Mutations in a nanobody designed against a nuclear transport factor 2 family protein

The target was a nuclear transport factor 2 family protein from Alphaproteobacteria.

Target sequence: MKLAALALAALLALPGAVQAQQLLESYTAYLSAHDHYNSRGVRLTAYWQVIRQDRANFHRFGTGDPQDEWDRFFGSMQNRAVMEQMILNGTVEPGVASYIVNNEVMVQVDVYGYGNQISYVNVTAY

Starting nanobody, numbered sequentially along the chain: QVQLVESGGGLVQAGGSLRLSCAASRRGGSISSMAWFRQAPGKEREFVAKIVLILGITTYGDSVKGRFTISRDNAEYLVYLQMDSLKPEDTAVYYCAARVYRERLPPGEQYKYWGQGTQVTVSS

All structures and outcomes came from computational predictions assessed at the interface, and none was measured.

The first design combined I54L and L55I in the binder's CDR2. I54 had no stable contact with the target, while L55 lay against target Y99 and Y126. Predicted binding was essentially unchanged, and neither mutation was kept. L54 reached target Y126 and I55 retained both tyrosine contacts, but binder Y101 lost its hydrogen bond to Y126. The gain and the loss may have cancelled.

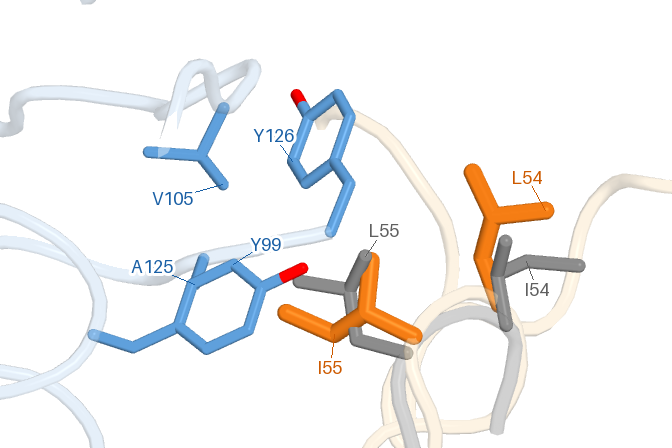
I54L and L55I near target Y99, V105, A125 and Y126, with old side chains in gray, new ones in orange and target residues in blue. Throughout, dashed lines are the polar contacts of just the one model drawn; a bond that most other predictions lack is treated as absent in the text.

Design 2 introduced I57T in CDR2, where the isoleucine rested on target G95, V96 and Y99. It ranked far lower than the starting nanobody and was dropped. The model could not place it reliably. Threonine is smaller and more polar, and with the rest of the binder as it then stood, the lost hydrophobic packing was probably hard to spare.

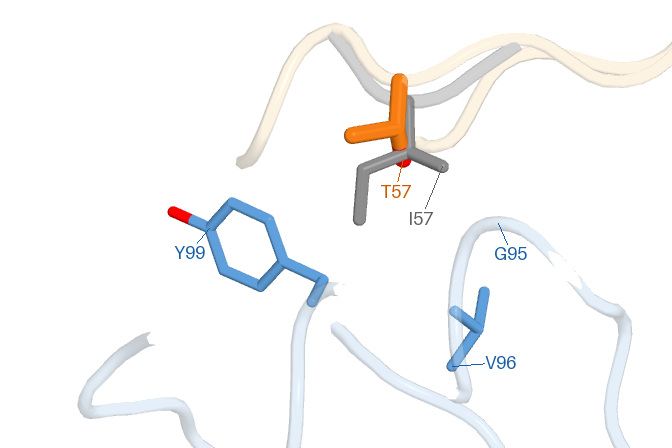
I57T laid onto the earlier design's pose, beside target G95, V96 and Y99.

Design 3 paired L55I with Y101V in CDR3. L55 contacted target Y99 and Y126, and Y101 both packed against and hydrogen-bonded to Y126. The pair was predicted to strengthen binding, making this the best design so far. I55 now lay against target Y99 and V105, V101 stayed on Y126, and binder I54 gained contact with Y126. Compact, branched side chains may have fitted this hydrophobic patch better, although neither mutation was tested alone.

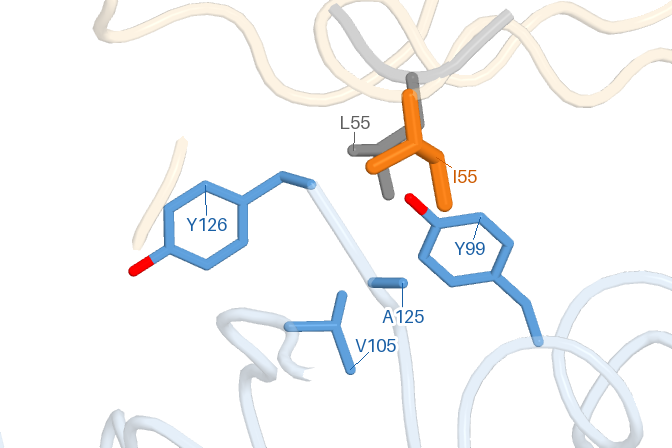
L55I with target Y99, V105, A125 and Y126.

Design 4 added S32G in CDR1 and L105Q in CDR3 to that sequence. S32 touched target Y126, and L105 made a backbone hydrogen bond to target Y112. Predicted binding was much weaker, and both mutations were discarded. No dependable pose emerged. Glycine may have loosened CDR1, or glutamine may have been too polar for its surroundings, but the effects could not be separated.

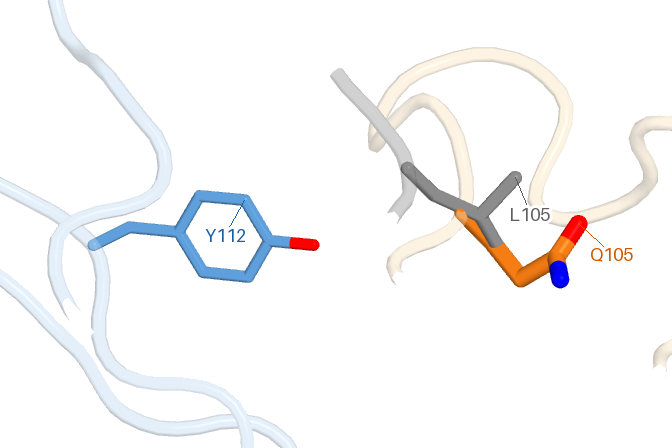
L105Q laid onto the earlier design's pose, beside target Y112.

Design 5 replaced consecutive CDR3 prolines through P106L and P107E. P106 only grazed target Y112, whereas P107 sat against target Q21, Q22 and Y112. By the model, this design was far less likely to bind, and it was set aside. Its position on the target was uncertain. Proline restricts the backbone, so the mutations plausibly disturbed both the loop's shape and its packing.

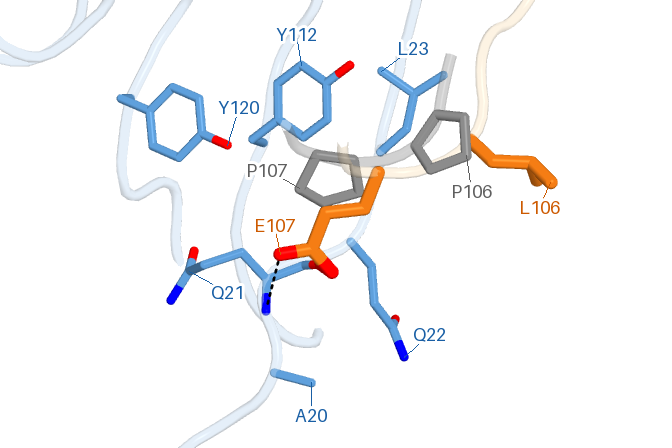
P106L and P107E among target Q21, Q22, L23, Y112 and Y120.

Design 6 carried S32R, at the CDR1 serine that lay against target Y126. It was predicted to bind much worse and was not kept. Its contacts could not be assigned with confidence, but a long, charged arginine probably found too little room beside the tyrosine ring.

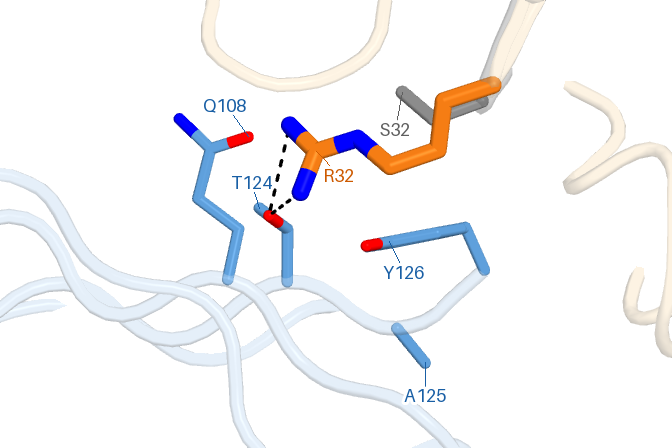
S32R with target Q108, T124, A125 and Y126.

Design 7 changed CDR3 through R99H and R102E. Binder R99 formed a salt bridge with target D110, while R102 formed one with target E69 and made a backbone hydrogen bond to target Q108. The design ranked far lower, so both arginines stayed. There was no reliable pose to inspect. Histidine is mostly uncharged and glutamate would be expected to repel E69, so either mutation could have spoiled the match to this acidic surface.

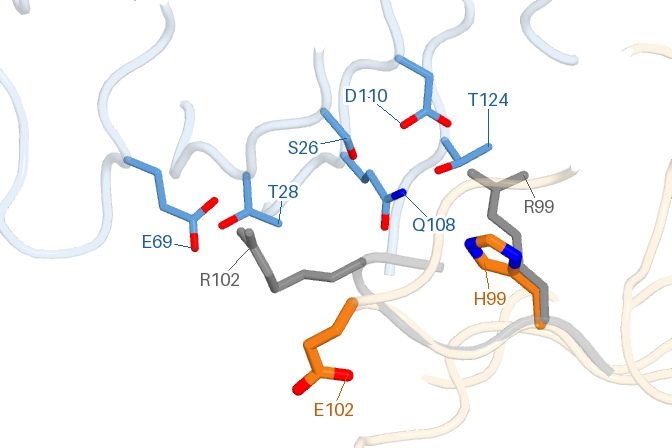
R99H and R102E laid onto the earlier design's pose, near target T28, E69, Q108 and D110.

Design 8 tested P107T alone, at the proline that met target Q21, Q22 and Y112. The mutation was predicted to weaken binding greatly and was rejected. The model settled on no clear binding mode. Replacing P107 was thus damaging even with P106 intact, probably because its ring supplied both a packing surface and a fixed bend in the loop.

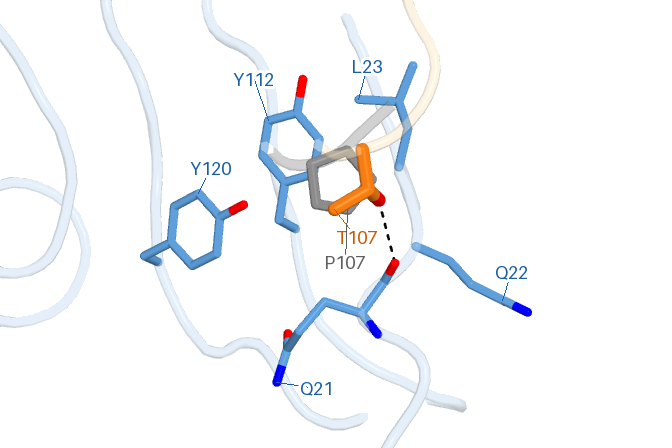
P107T with target Q21, Q22, L23, Y112 and Y120.

Design 9 made the single mutation R99L, at the arginine paired with target D110. Predicted binding was far weaker, and the arginine was retained. The complex could not be modelled confidently. Leucine offers hydrocarbon but cannot form a salt bridge, which suggested that this position depended on arginine's charge and reach.

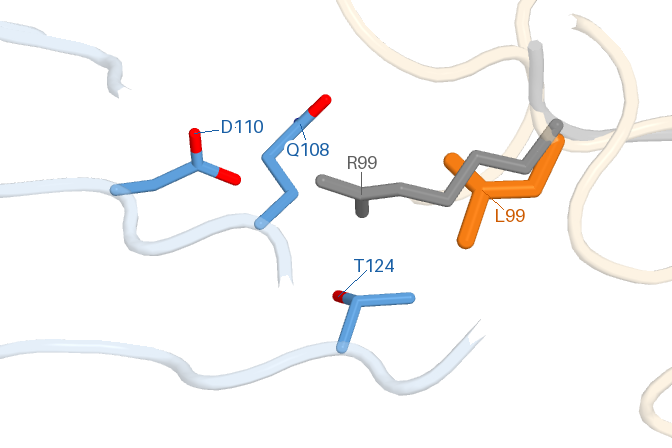
R99L with target Q108, D110 and T124.

Design 10 introduced I55F in CDR2, where the isoleucine contacted target Y99 and V105. It ranked far below the best design so far and was dropped. No trustworthy pose was found. Phenylalanine is also hydrophobic, so the likelier problem was a rigid ring too bulky for a site that had accepted leucine and isoleucine.

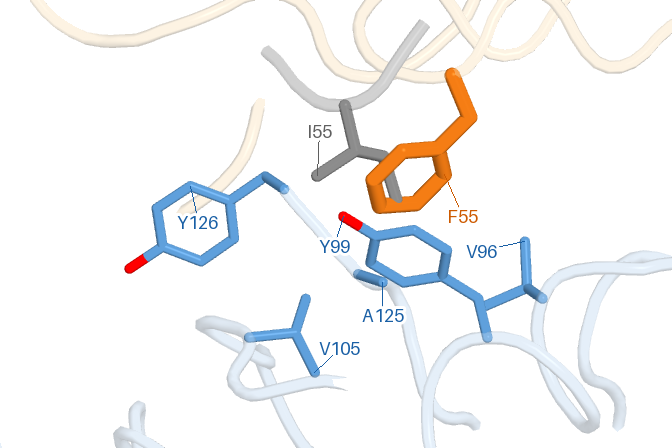
I55F with target V96, Y99, V105, A125 and Y126.

Design 11 combined V52P and I54L in CDR2. V52 made only glancing contact with target A125 and Y126, and I54 leaned on Y126. The ranking hardly moved, and the mutations were not adopted. P52 and L54 reproduced the old contacts, while binder I55 additionally reached target A125. Both positions appeared to tolerate these nonpolar replacements of similar size.

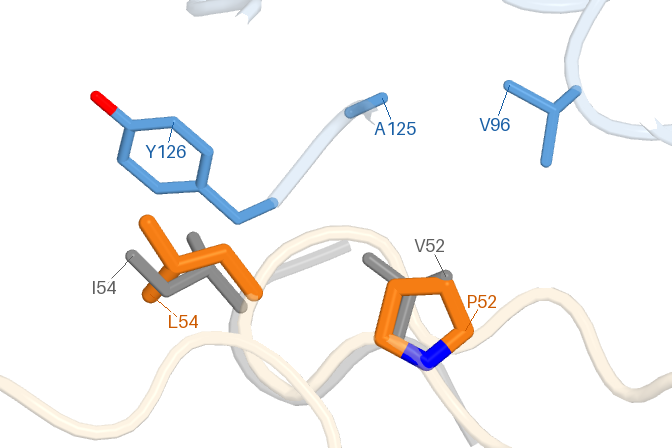
V52P and I54L with target V96, A125 and Y126.

Design 12 carried V101L, at the CDR3 valine that rested against target Y126. It was predicted to bind worse, and valine stayed. The leucine's contacts remained uncertain. Leucine is longer and branches farther from the backbone, so it may have fitted less neatly beside Y126.

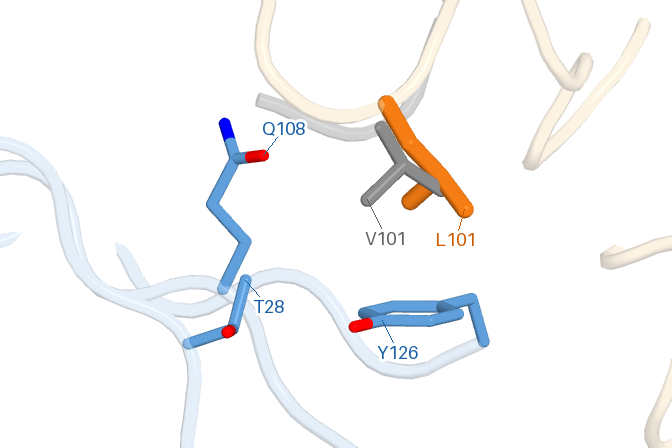
V101L with target T28, Q108 and Y126.

Design 13 joined V52P to I55G. V52 lightly brushed target A125 and Y126, and I55 lay on target Y99 and V105. The model rated this design much less likely to bind, and it was discarded. It yielded no convincing pose. Because V52P had been tolerated alongside I54L, the likelier cause was glycine, which removed the hydrophobic side chain at position 55, although I55G was not tested alone.

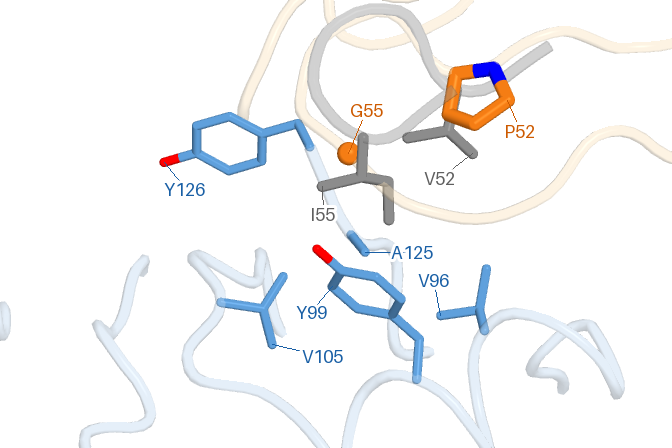
V52P and I55G laid onto the earlier design's pose, near target Y99, V105, A125 and Y126.

Design 14 introduced L105Y, at the CDR3 residue with a backbone hydrogen bond to target Y112. Predicted binding was much stronger, and this replaced design 3 as the best design so far. Y105 kept the backbone bond, while binder R99 gained packing against target T124 and binder R102 gained a hydrogen bond to target T28. The tyrosine itself made no new contact that explained the gain, but it may have helped to seat the whole loop.

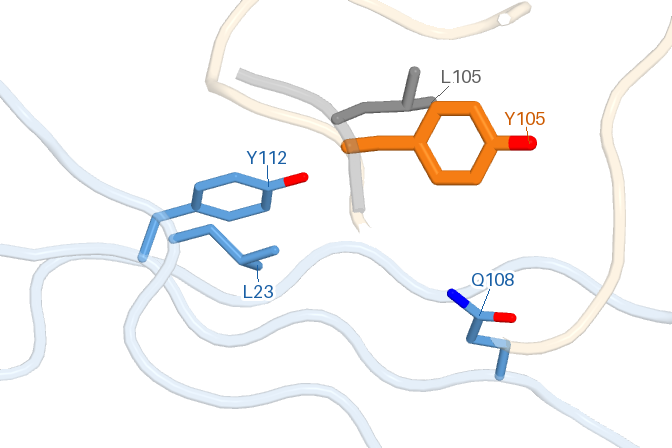
L105Y with target L23, Q108 and Y112.

Design 15 added S32A to design 14, at the serine adjoining target Y126. It was predicted to bind about equally well, and serine was kept. Alanine preserved the contact with Y126. Together with the arginine result, this suggested that small size mattered more here than the hydroxyl group.

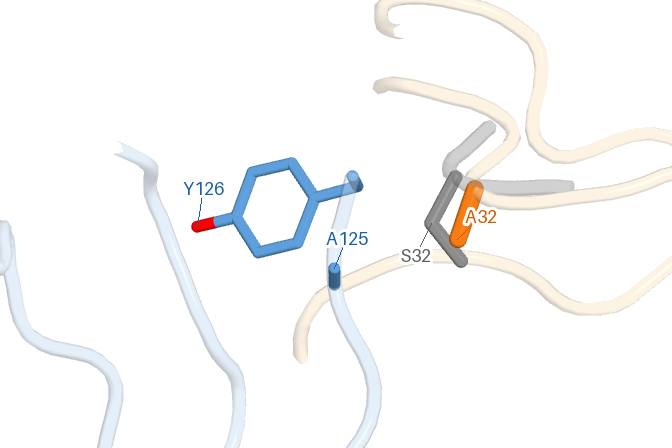
S32A with target A125 and Y126.

Design 16 applied I57T to design 14, in which the isoleucine still lay against target G95, V96 and Y99. It ranked higher and became the best design so far. T57 hydrogen-bonded to the backbone of target P94. Binder V52 gained contact with target E93, and binder I54 with target Y99 and A125, while binder S32 and R99 lost their packing against target Y126 and T124, respectively.

The same mutation had ranked far lower in design 2, before L55I, Y101V and L105Y were present. In the new pose, binder I55 covered target G95, V96 and Y99, the patch formerly occupied by I57. The intervening mutations may therefore have let CDR2 gain a hydrogen bond without leaving that surface bare.

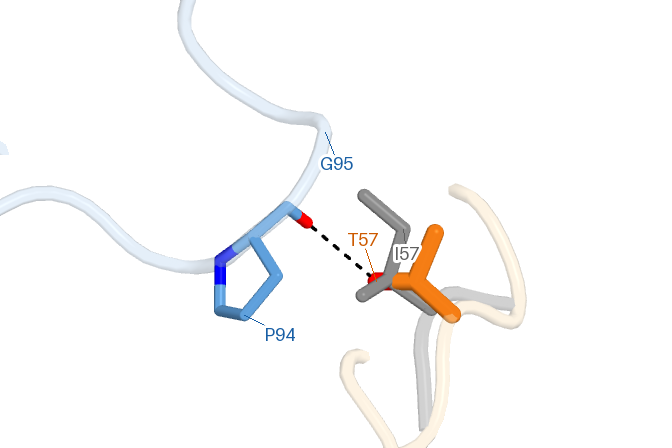
I57T beside target P94 and G95, with the old binder laid onto the new pose.

Design 17 carried S30N in CDR1, where the serine touched target Y126. Predicted binding was about the same, and the mutation was not retained. Asparagine made the same contact, and its amide apparently added nothing useful.

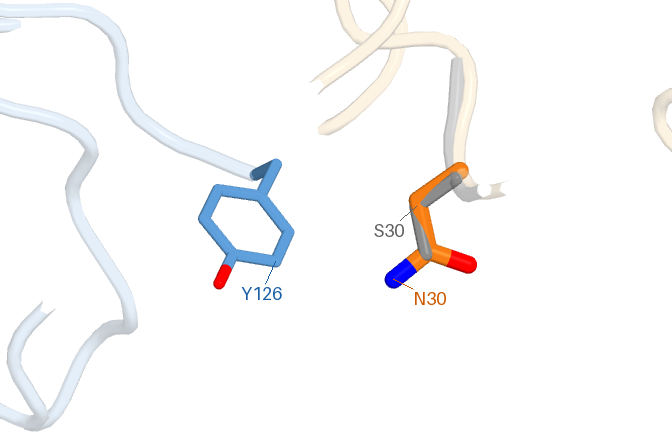
S30N with target Y126.

The best design overall was design 16, which carried L55I, I57T, Y101V and L105Y. It ranked far higher than the starting nanobody, and its interface was predicted with confidence.

Final sequence: QVQLVESGGGLVQAGGSLRLSCAASRRGGSISSMAWFRQAPGKEREFVAKIVLIIGTTTYGDSVKGRFTISRDNAEYLVYLQMDSLKPEDTAVYYCAARVVRERYPPGEQYKYWGQGTQVTVSS

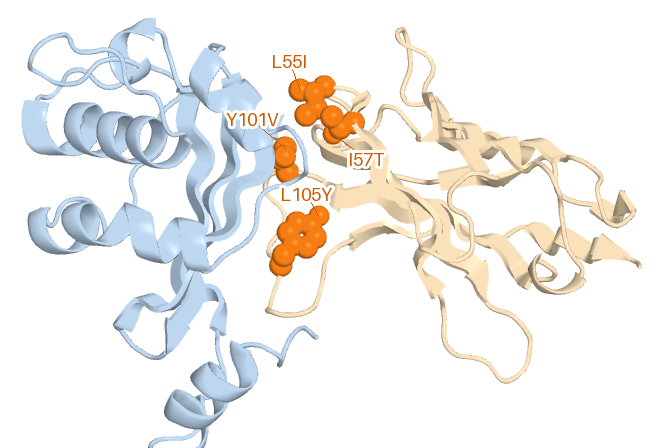
The whole final complex, with the target in pale blue, the binder in pale orange and the side chains that differ from the start as orange spheres.

Against this target, the predictions favored a CDR3 with arginines at 99 and 102, facing target D110 and E69. Backbone hydrogen bonds tied binder R102 and E103 to target Q108, and binder position 105 to target Y112. Tyrosine was the preferred residue at 105, and proline at 107 supplied packing against target Q21, Q22 and Y112.

Around target Y99 and Y126, the predictions favored compact aliphatic side chains on the binder: isoleucine or leucine at 54 and 55, and valine over leucine at 101. Serine or alanine suited position 32. Threonine at 57, bonded to the backbone of target P94, was favored only with the other retained mutations in place.

The changes to avoid, by the model, were removing the charge of binder R99, replacing P107, and placing a bulky residue at 32 or 55. Glycine at 32 or 55, glutamate at 102 and glutamine at 105 also appeared in designs predicted to bind much worse, although each was tested only alongside another mutation.